The target is a DUF7222 domain-containing protein from Terasakiella brassicae. Its binding site is mostly helical, with aromatic and aliphatic side chains bordered by loops and several acidic residues.

Target sequence: MTTATEQSRLITVLDDIIQNDPHSMKAHIAQIIMDHDAPENYLSNILNYGCVCGCVPEMIYYSDTHAFYDQYYYEIEELRQSFEEEIGCAIEVQYDLKNFFAWFAFEHTAYQIANEAELDF

Starting design, an 81-residue minibinder: LTERFIRFIRRRVESSSDSISEDFEKAVEAAKEALEKAEKGESDPSELRKALVAFLEEAIKASKDPEDKEYYRLIADKLAQ

This is the structural model for those sequences.
Amino acid sequence: MTTATEQSRLITVLDDIIQNDPHSMKAHIAQIIMDHDAPENYLSNILNYGCVCGCVPEMIYYSDTHAFYDQYYYEIEELRQSFEEEIGCAIEVQYDLKNFFAWFAFEHTAYQIANEAELDF
Amino acid sequence: LTERFIRFIRRRVESSSDSISEDFEKAVEAAKEALEKAEKGESDPSELRKALVAFLEEAIKASKDPEDKEYYRLIADKLAQ
Repeated sequence: MTTATEQSRLITVLDDIIQNDPHSMKAHIAQIIMDHDAPENYLSNILNYGCVCGCVPEMIYYSDTHAFYDQYYYEIEELRQSFEEEIGCAIEVQYDLKNFFAWFAFEHTAYQIANEAELDF
Repeated sequence: LTERFIRFIRRRVESSSDSISEDFEKAVEAAKEALEKAEKGESDPSELRKALVAFLEEAIKASKDPEDKEYYRLIADKLAQ
């Protein structure tokens, strides 16, 4: 169970993200979290158990995750390229890796949101 | 970002298995050490890639999810080139 201060901080961070760049991947994910009955518990579940383990319906089925990847293609590719720069190697994403990098991008973005809300899960 | 990648895979392996092998735990720690050295400029990026390949190979052995095994193999093959 989280404190009222922590829940209030998360809601404020989520609102800010959505208002500042409503078409971004981060805003999309923030809206998903904000729409949940218990946003802080939901975010904790995503970070501890993953977006696939029944926590995020949009990330369960391949057709939905491919649509998410395609919708946020440039943002997800930018994240992958940053990873490639850190390791000094190209990882060319093909059809078989779209789900994997969509899940990774989702969870990484959720982690960023948690950090902005000063939550440590 | 690389630290988050390691954590992401560790969590997925843990979720797919009832227990975590000691070999996988050692590979996680070795990958983290290789990352720390690379971040300090104390090692060539090829050493980090070698550690990540070993980590992914242990993840393949530890995971019970055949689709995840395929993802890990694909990435490990790219890193080993």

The site includes target F83, I87, L97, F100, W103 and F104, which the binder meets with its N-terminus and helices 1, 3 and 4. Target residues are always marked as such below, and all others are the binder's. Every structure and outcome here is a computer prediction, not a measurement.

## Step 1: F8P

Problem: What happens when F8P puts proline into helix 1 of the starting design?

Solution: Predicted affinity falls sharply. F8 lies against target F100, W103, F104 and E107, whereas the proline variant cannot be placed reliably on the target. Proline removes the aromatic ring and a backbone hydrogen-bond donor, so both packing and the helix may suffer.

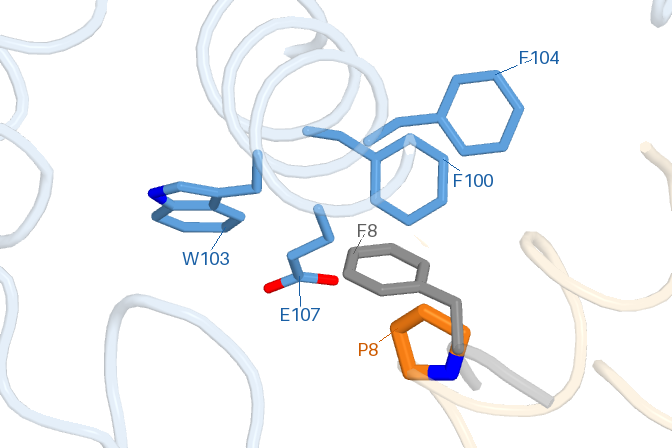
F8P is shown with the old side chain in gray, the new one in orange, and target F100, W103, F104 and E107 in blue. The close-ups each come from a single predicted structure, whose polar contacts are dashed; the text goes by what most predictions agree on, which may be fewer bonds.

## Step 2: F8G

Problem: How does glycine fare at the same position, as F8G?

Solution: This is a much poorer predicted binder than the start. G8 makes no lasting contact with the target, and a new hydrogen bond from Y71 to target N99 does not compensate. Both replacements suggest that the ring matters, although glycine can also destabilize a helix.

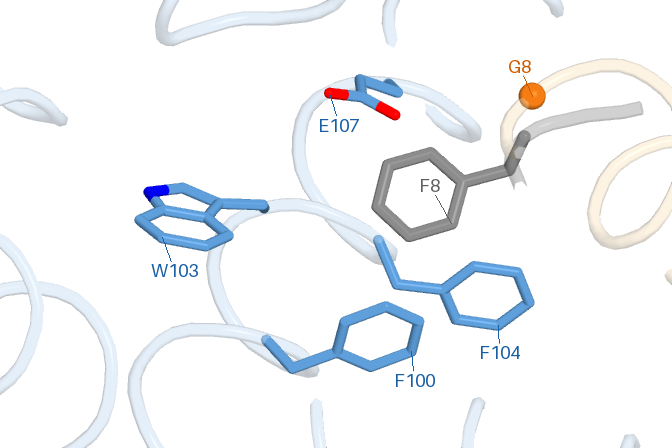
F8G is shown with target F100, W103, F104 and E107.

## Step 3: K78P and L79E

Problem: What do K78P and L79E do near the end of helix 4?

Solution: They are expected to reduce affinity. K78 loses its salt bridge to target E92, and the proline only grazes target A90. Binder L79 rests on target I87 and C89, while glutamate finds no stable partner. Lost pairing, lost hydrophobic packing or a disturbed helix could each contribute.

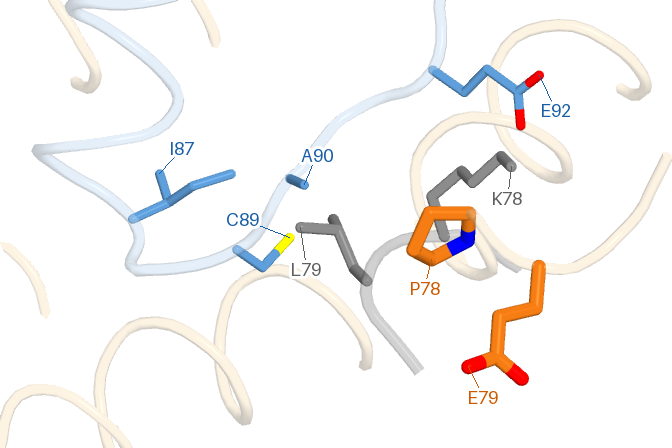
K78P and L79E appear with target I87, C89, A90 and E92.

## Step 4: R4V and I75Y

Problem: What follows from R4V in helix 1 together with I75Y in helix 4?

Solution: The predicted effect is strongly negative. Position 4 shifts from target Y111 to target F104. Position 75 leaves target L97 and F100 for target F83 and F101, and R49 loses its contacts with target I87. Tyrosine may be too bulky here, but its effect cannot be separated from the valine's.

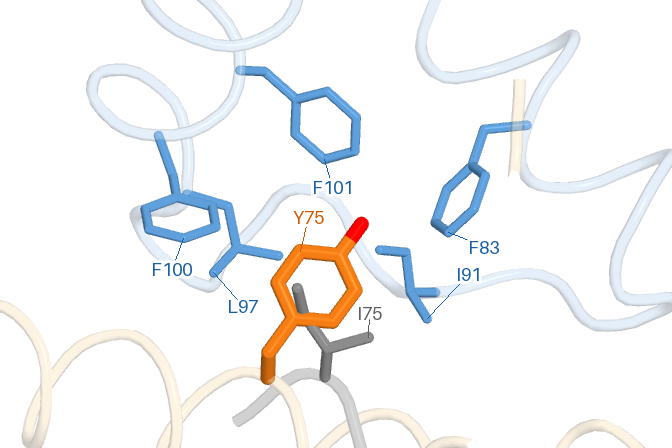
I75Y is drawn with target F83, I91, L97, F100 and F101.

## Step 5: L48F and Y72G

Problem: L48F adds a ring to helix 3, and Y72G takes one from helix 4. What is the net result?

Solution: The pair is predicted to weaken binding greatly. F48 touches target I87 just as leucine does, while G72 gives up the tyrosine's packing against target F100. A gap there or a looser helix is plausible, though crowding by F48 is also possible.

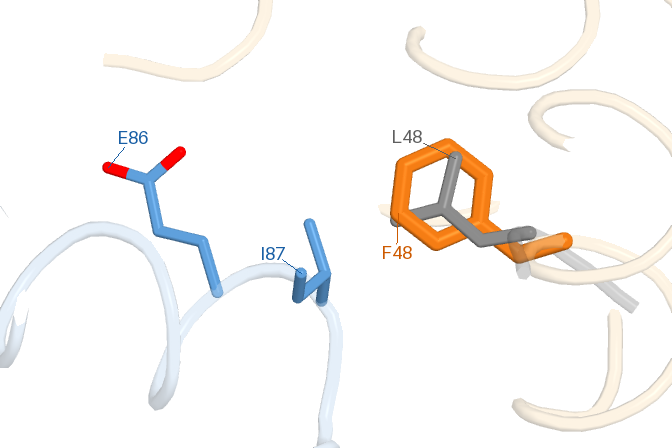
L48F is shown beside target E86 and I87.

## Step 6: L52F and K78E

Problem: How does the design respond to L52F in helix 3 and the charge reversal K78E in helix 4?

Solution: Predicted affinity stays about level. L52 only brushes target I87, whereas F52 packs against target F83 and I87. E78 loses the salt bridge to target E92 but hydrogen-bonds to that residue's backbone and touches target I91. Gains and losses may cancel, and the start remains the running best.

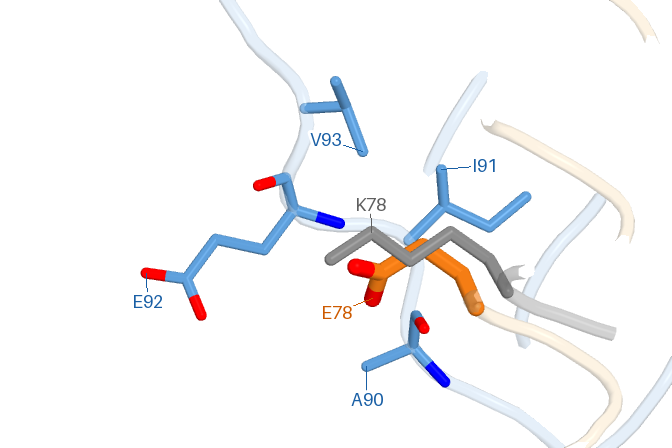
K78E appears with target A90, I91, E92 and V93.

## Step 7: L1M

Problem: Does L1M, at the binder's N-terminus, make a difference?

Solution: It is expected to enhance affinity, and it enters the running best. Both residues nestle among target L79, S82, F83, F104 and H108, with a backbone hydrogen bond to target E86. The unchanged partners do not explain the gain, though flexible, unbranched methionine may fit them more closely. Elsewhere, K78 gains contacts with target L97 and the backbone of target E92, and E70 no longer sits near the like charge of target D96.

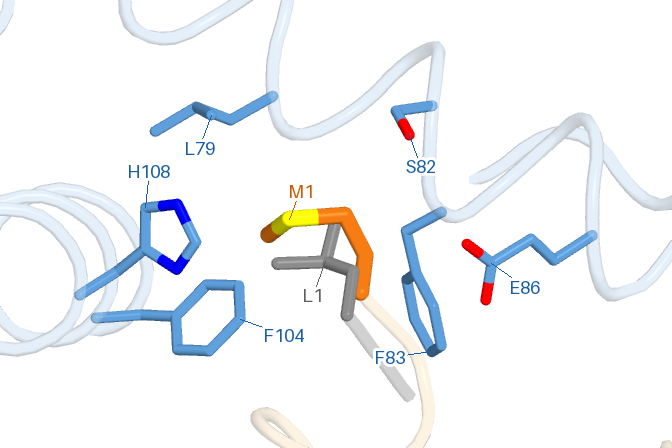
L1M is shown among target L79, S82, F83, E86, F104 and H108.

## Step 8: R12F and S15N

Problem: With M1 in place, what comes of R12F and S15N in helix 1?

Solution: Predicted affinity falls. F12 keeps the arginine's contact with target W103 and adds target C51 and C53, while position 15 still only skims the surface. Meanwhile Y72 loses target F100, and R11 moves its hydrogen bond from the backbone of target Y49 to that of target L47. The added packing may come at the expense of fit elsewhere.

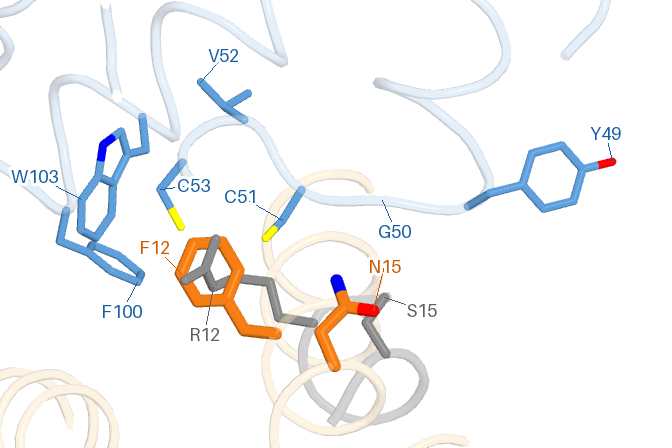
R12F and S15N are drawn with target Y49, G50, C51, C53 and W103.

## Step 9: E67W and Y71V

Problem: In helix 4, E67W enlarges one side chain and Y71V shrinks another. Which way does the prediction go?

Solution: The result is a poorer predicted binder. W67 retains the hydrogen bond to target Y62 and also touches target D96. V71 reaches target L97 and F100 but lacks the tyrosine's contact with target W103. Losing that aromatic pairing is one possible cause.

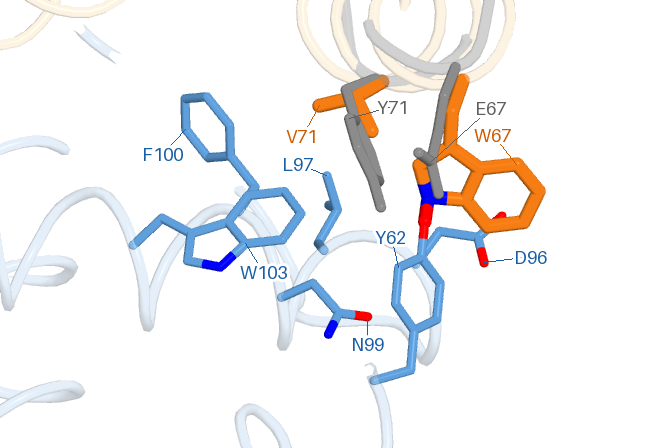
E67W and Y71V appear with target Y62, D96, L97, F100 and W103.

## Step 10: E67Q and Y71Q

Problem: What if both positions become glutamine, through E67Q and Y71Q?

Solution: The predicted effect is negative. Q67 touches target Y62 without the former hydrogen bond. Q71 gains hydrogen bonds to target N99 and the backbone of target D96, but both it and R12 are now out of contact with target W103. New polar bonds, which compete with water, may not repay the lost packing.

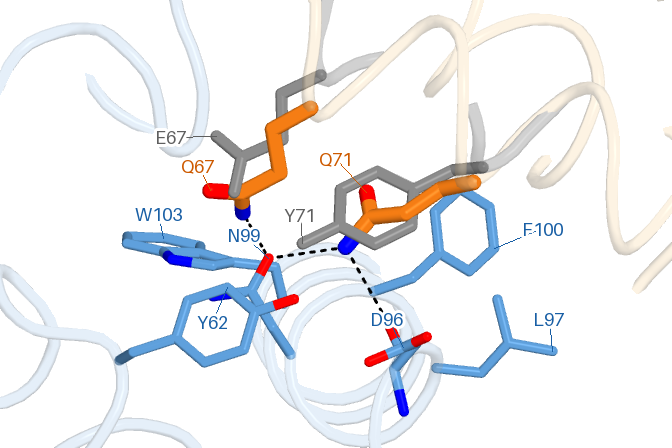
E67Q and Y71Q are shown with target Y62, D96, N99, F100 and W103.

## Step 11: L79M

Problem: What does methionine do late in helix 4, as L79M?

Solution: Predicted binding is essentially unchanged. In the running best, binder L79 touches target C89 and I91, while M79 touches target F83, I87 and C89. Neighboring K78 loses its contacts with target L97 and the backbone of target E92. This looks like an even trade, and leucine stays.

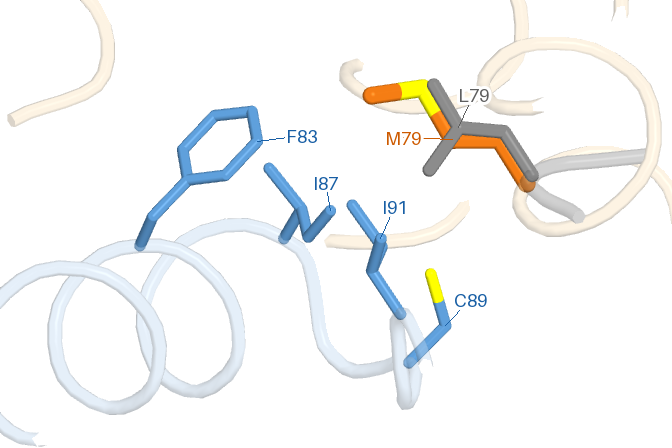
L79M is drawn with target F83, I87, C89 and I91.

## Step 12: R4Q and Y72F

Problem: R4Q removes a charge from helix 1, and Y72F removes a hydroxyl from helix 4. How do they fare together?

Solution: Predicted affinity rises, and both join M1 in the running best. R4 lies against target H108 and Y111. Q4 instead meets target F104 and H108, while R7 takes over the contact with target Y111. F72 keeps the tyrosine's packing on target F100, where a less polar ring may suit the hydrophobic surroundings. Either mutation, or both, could supply the gain.

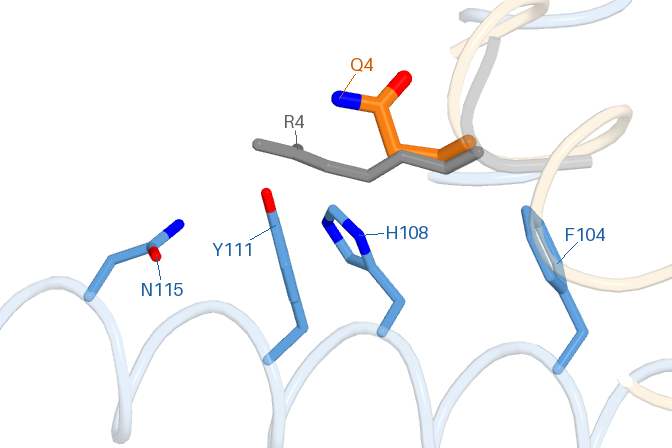
R4Q appears with target F104, H108, Y111 and N115.

## Step 13: M1L and L74F

Problem: What happens when M1L restores the N-terminal leucine and L74F puts a ring in helix 4?

Solution: Together they are expected to reduce affinity substantially. Position 1 keeps its partners, and position 74 exchanges target D96 for target Q94 while staying on target L97. Q4, L48 and L52 lose their packing against target F104, I87 and F83, respectively. Step 7 suggests that giving up methionine contributes, but the share due to F74 is unknown.

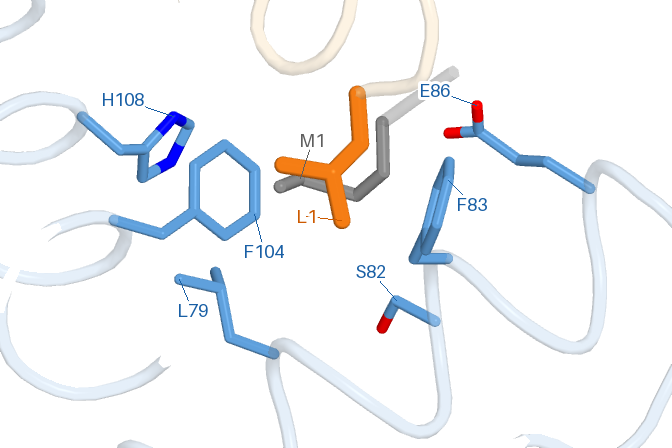
M1L is shown among target L79, S82, F83, E86, F104 and H108.

## Step 14: K78Q

Problem: Does removing a positive charge from helix 4 with K78Q matter?

Solution: The predicted effect is neutral, so lysine stays. Both side chains touch target I91 and hydrogen-bond to the backbone of target E92, and glutamine trades packing on target L97 for target E92. A bond to backbone needs no charge, which may explain the tolerance.

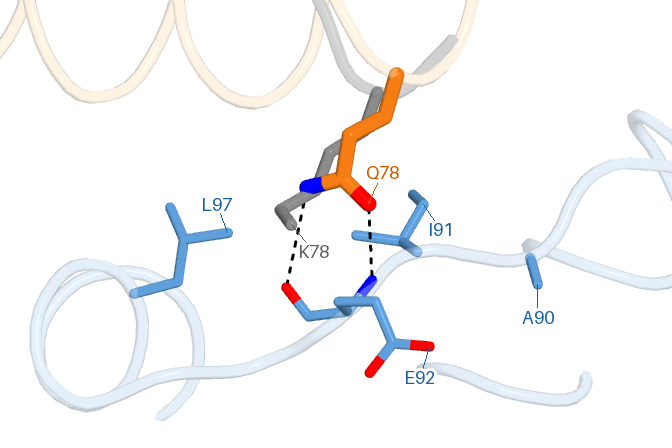
K78Q is drawn with target A90, I91, E92 and L97.

## Step 15: L74I

Problem: L74I moves the branch point of a helix 4 side chain. What is the effect?

Solution: Predicted affinity hardly moves, and leucine is kept. L74 touches target D96 and L97, while I74 touches only the latter. The hydrophobic contact survives, and the one with aspartate appears dispensable.

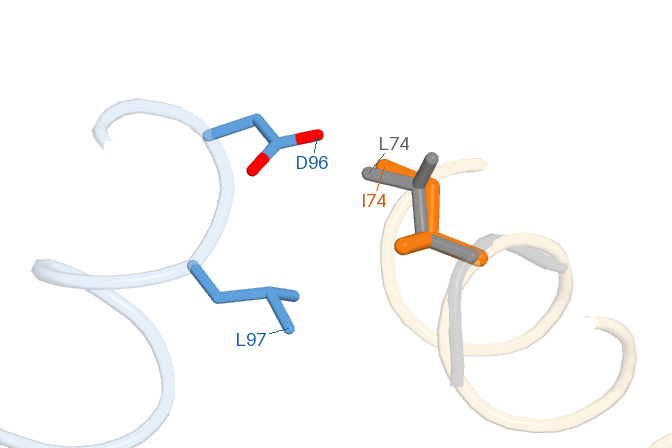
L74I is shown beside target D96 and L97.

## Step 16: P45K

Problem: What does P45K do early in helix 3?

Solution: It gives a comparable predicted binder and is not carried forward. Proline makes only glancing contact with target E86, I87 and G88. Lysine packs against the first two and hydrogen-bonds to the backbone of target E85. The added contacts bring no evident benefit, perhaps because fixing a flexible side chain has a cost.

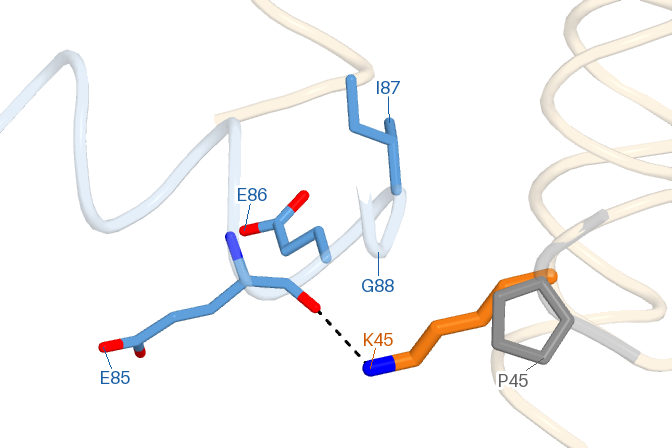
P45K appears with target E85, E86, I87 and G88.

## Step 17: S15A and R49S

Problem: How do two smaller side chains fare, with S15A in helix 1 and R49S in helix 3?

Solution: Predicted affinity falls steeply. Position 15 has little contact either way. R49, however, lies along target I87 and C89 and hydrogen-bonds to the backbone of target I87 and G88, a stretch that serine scarcely reaches. R49S is thus the likelier cause, although it is not tested alone.

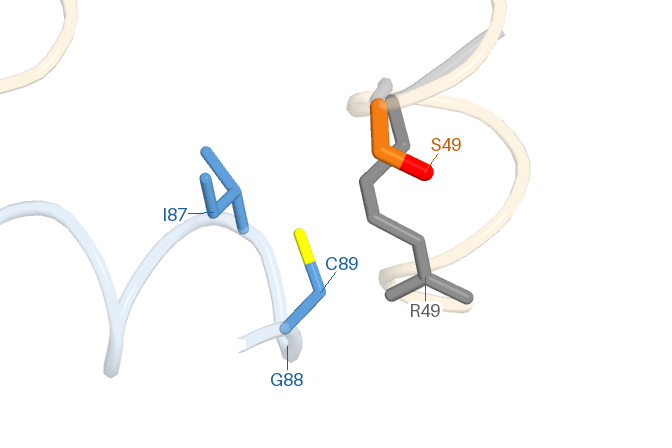
R49S is drawn with target I87, G88 and C89.

## Step 18: Y71Q

Problem: What does Y71Q do in helix 4 when it is the only mutation?

Solution: It is predicted to weaken binding. Tyrosine rests against target F100 and W103. Glutamine keeps the first, adds target L97 and hydrogen-bonds to the backbone of target D96, but loses target W103. This supports the inference from steps 9 and 10 that an aromatic ring suits the position.

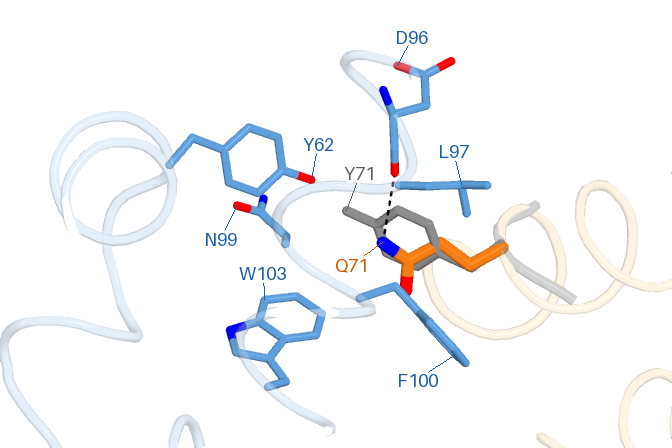
Y71Q is shown with target D96, L97, F100 and W103.

## Step 19: I9L and E67V

Problem: What results from I9L in helix 1 combined with E67V in helix 4?

Solution: The pair is expected to reduce affinity. Position 9 stays against target F100, but valine cannot make the glutamate's hydrogen bond to target Y62, and L48 loses target I87. The missing bond or the altered shape at position 9 could be responsible.

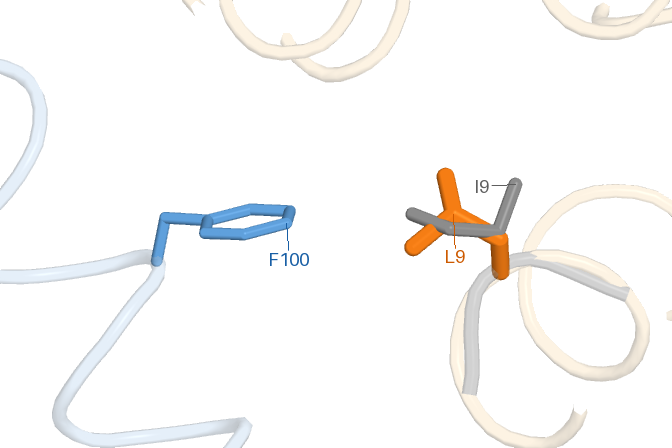
I9L appears beside target F100.

## What this target wants

The best design overall comes from step 12. It carries L1M, R4Q and Y72F and is a far better predicted binder than the start, with a confidently modelled interface.

Final sequence: MTEQFIRFIRRRVESSSDSISEDFEKAVEAAKEALEKAEKGESDPSELRKALVAFLEEAIKASKDPEDKEYFRLIADKLAQ

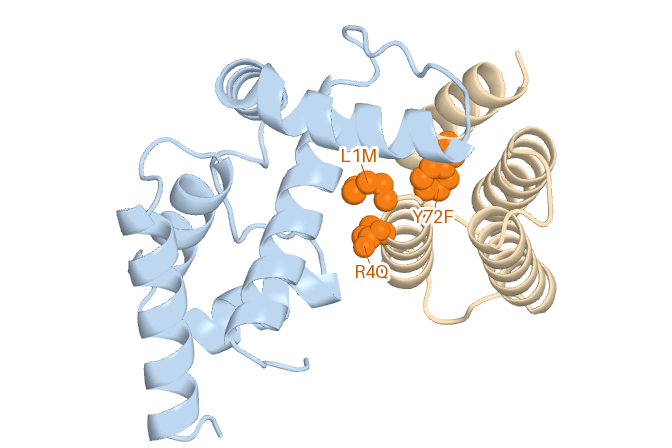
The final complex shows the target in pale blue and the binder in pale orange, with the side chains changed by L1M, R4Q and Y72F as orange spheres.

The predictions favor hydrophobic cover for target F83, F100, W103 and F104. Single mutations give the clearest evidence, supporting methionine at binder position 1 and aromatic rings at 8 and 71. Glutamine at 4 and phenylalanine at 72 are favored as a pair. F5, I9 and I75 complete this surface in the modelled structure, though none is changed alone.

Around that center, paired mutations suggest keeping a long hydrogen-bond donor, R49, for the backbone of target I87 and G88. With less certainty, they also support E67 for target Y62. There is more freedom at the edges, where the binder tolerates lysine at 45, isoleucine at 74, glutamine at 78 and methionine at 79.

The predictions disfavor designs that put proline or glycine at the interface positions tested in helices 1 and 4, or that trade aromatic packing for polar bonds. A bulky ring at 75 and a charge at binder position 79 are also suspect, although each comes with a second mutation. Extra contacts alone do not reliably raise predicted affinity, so additions that disturb the existing packing are best avoided.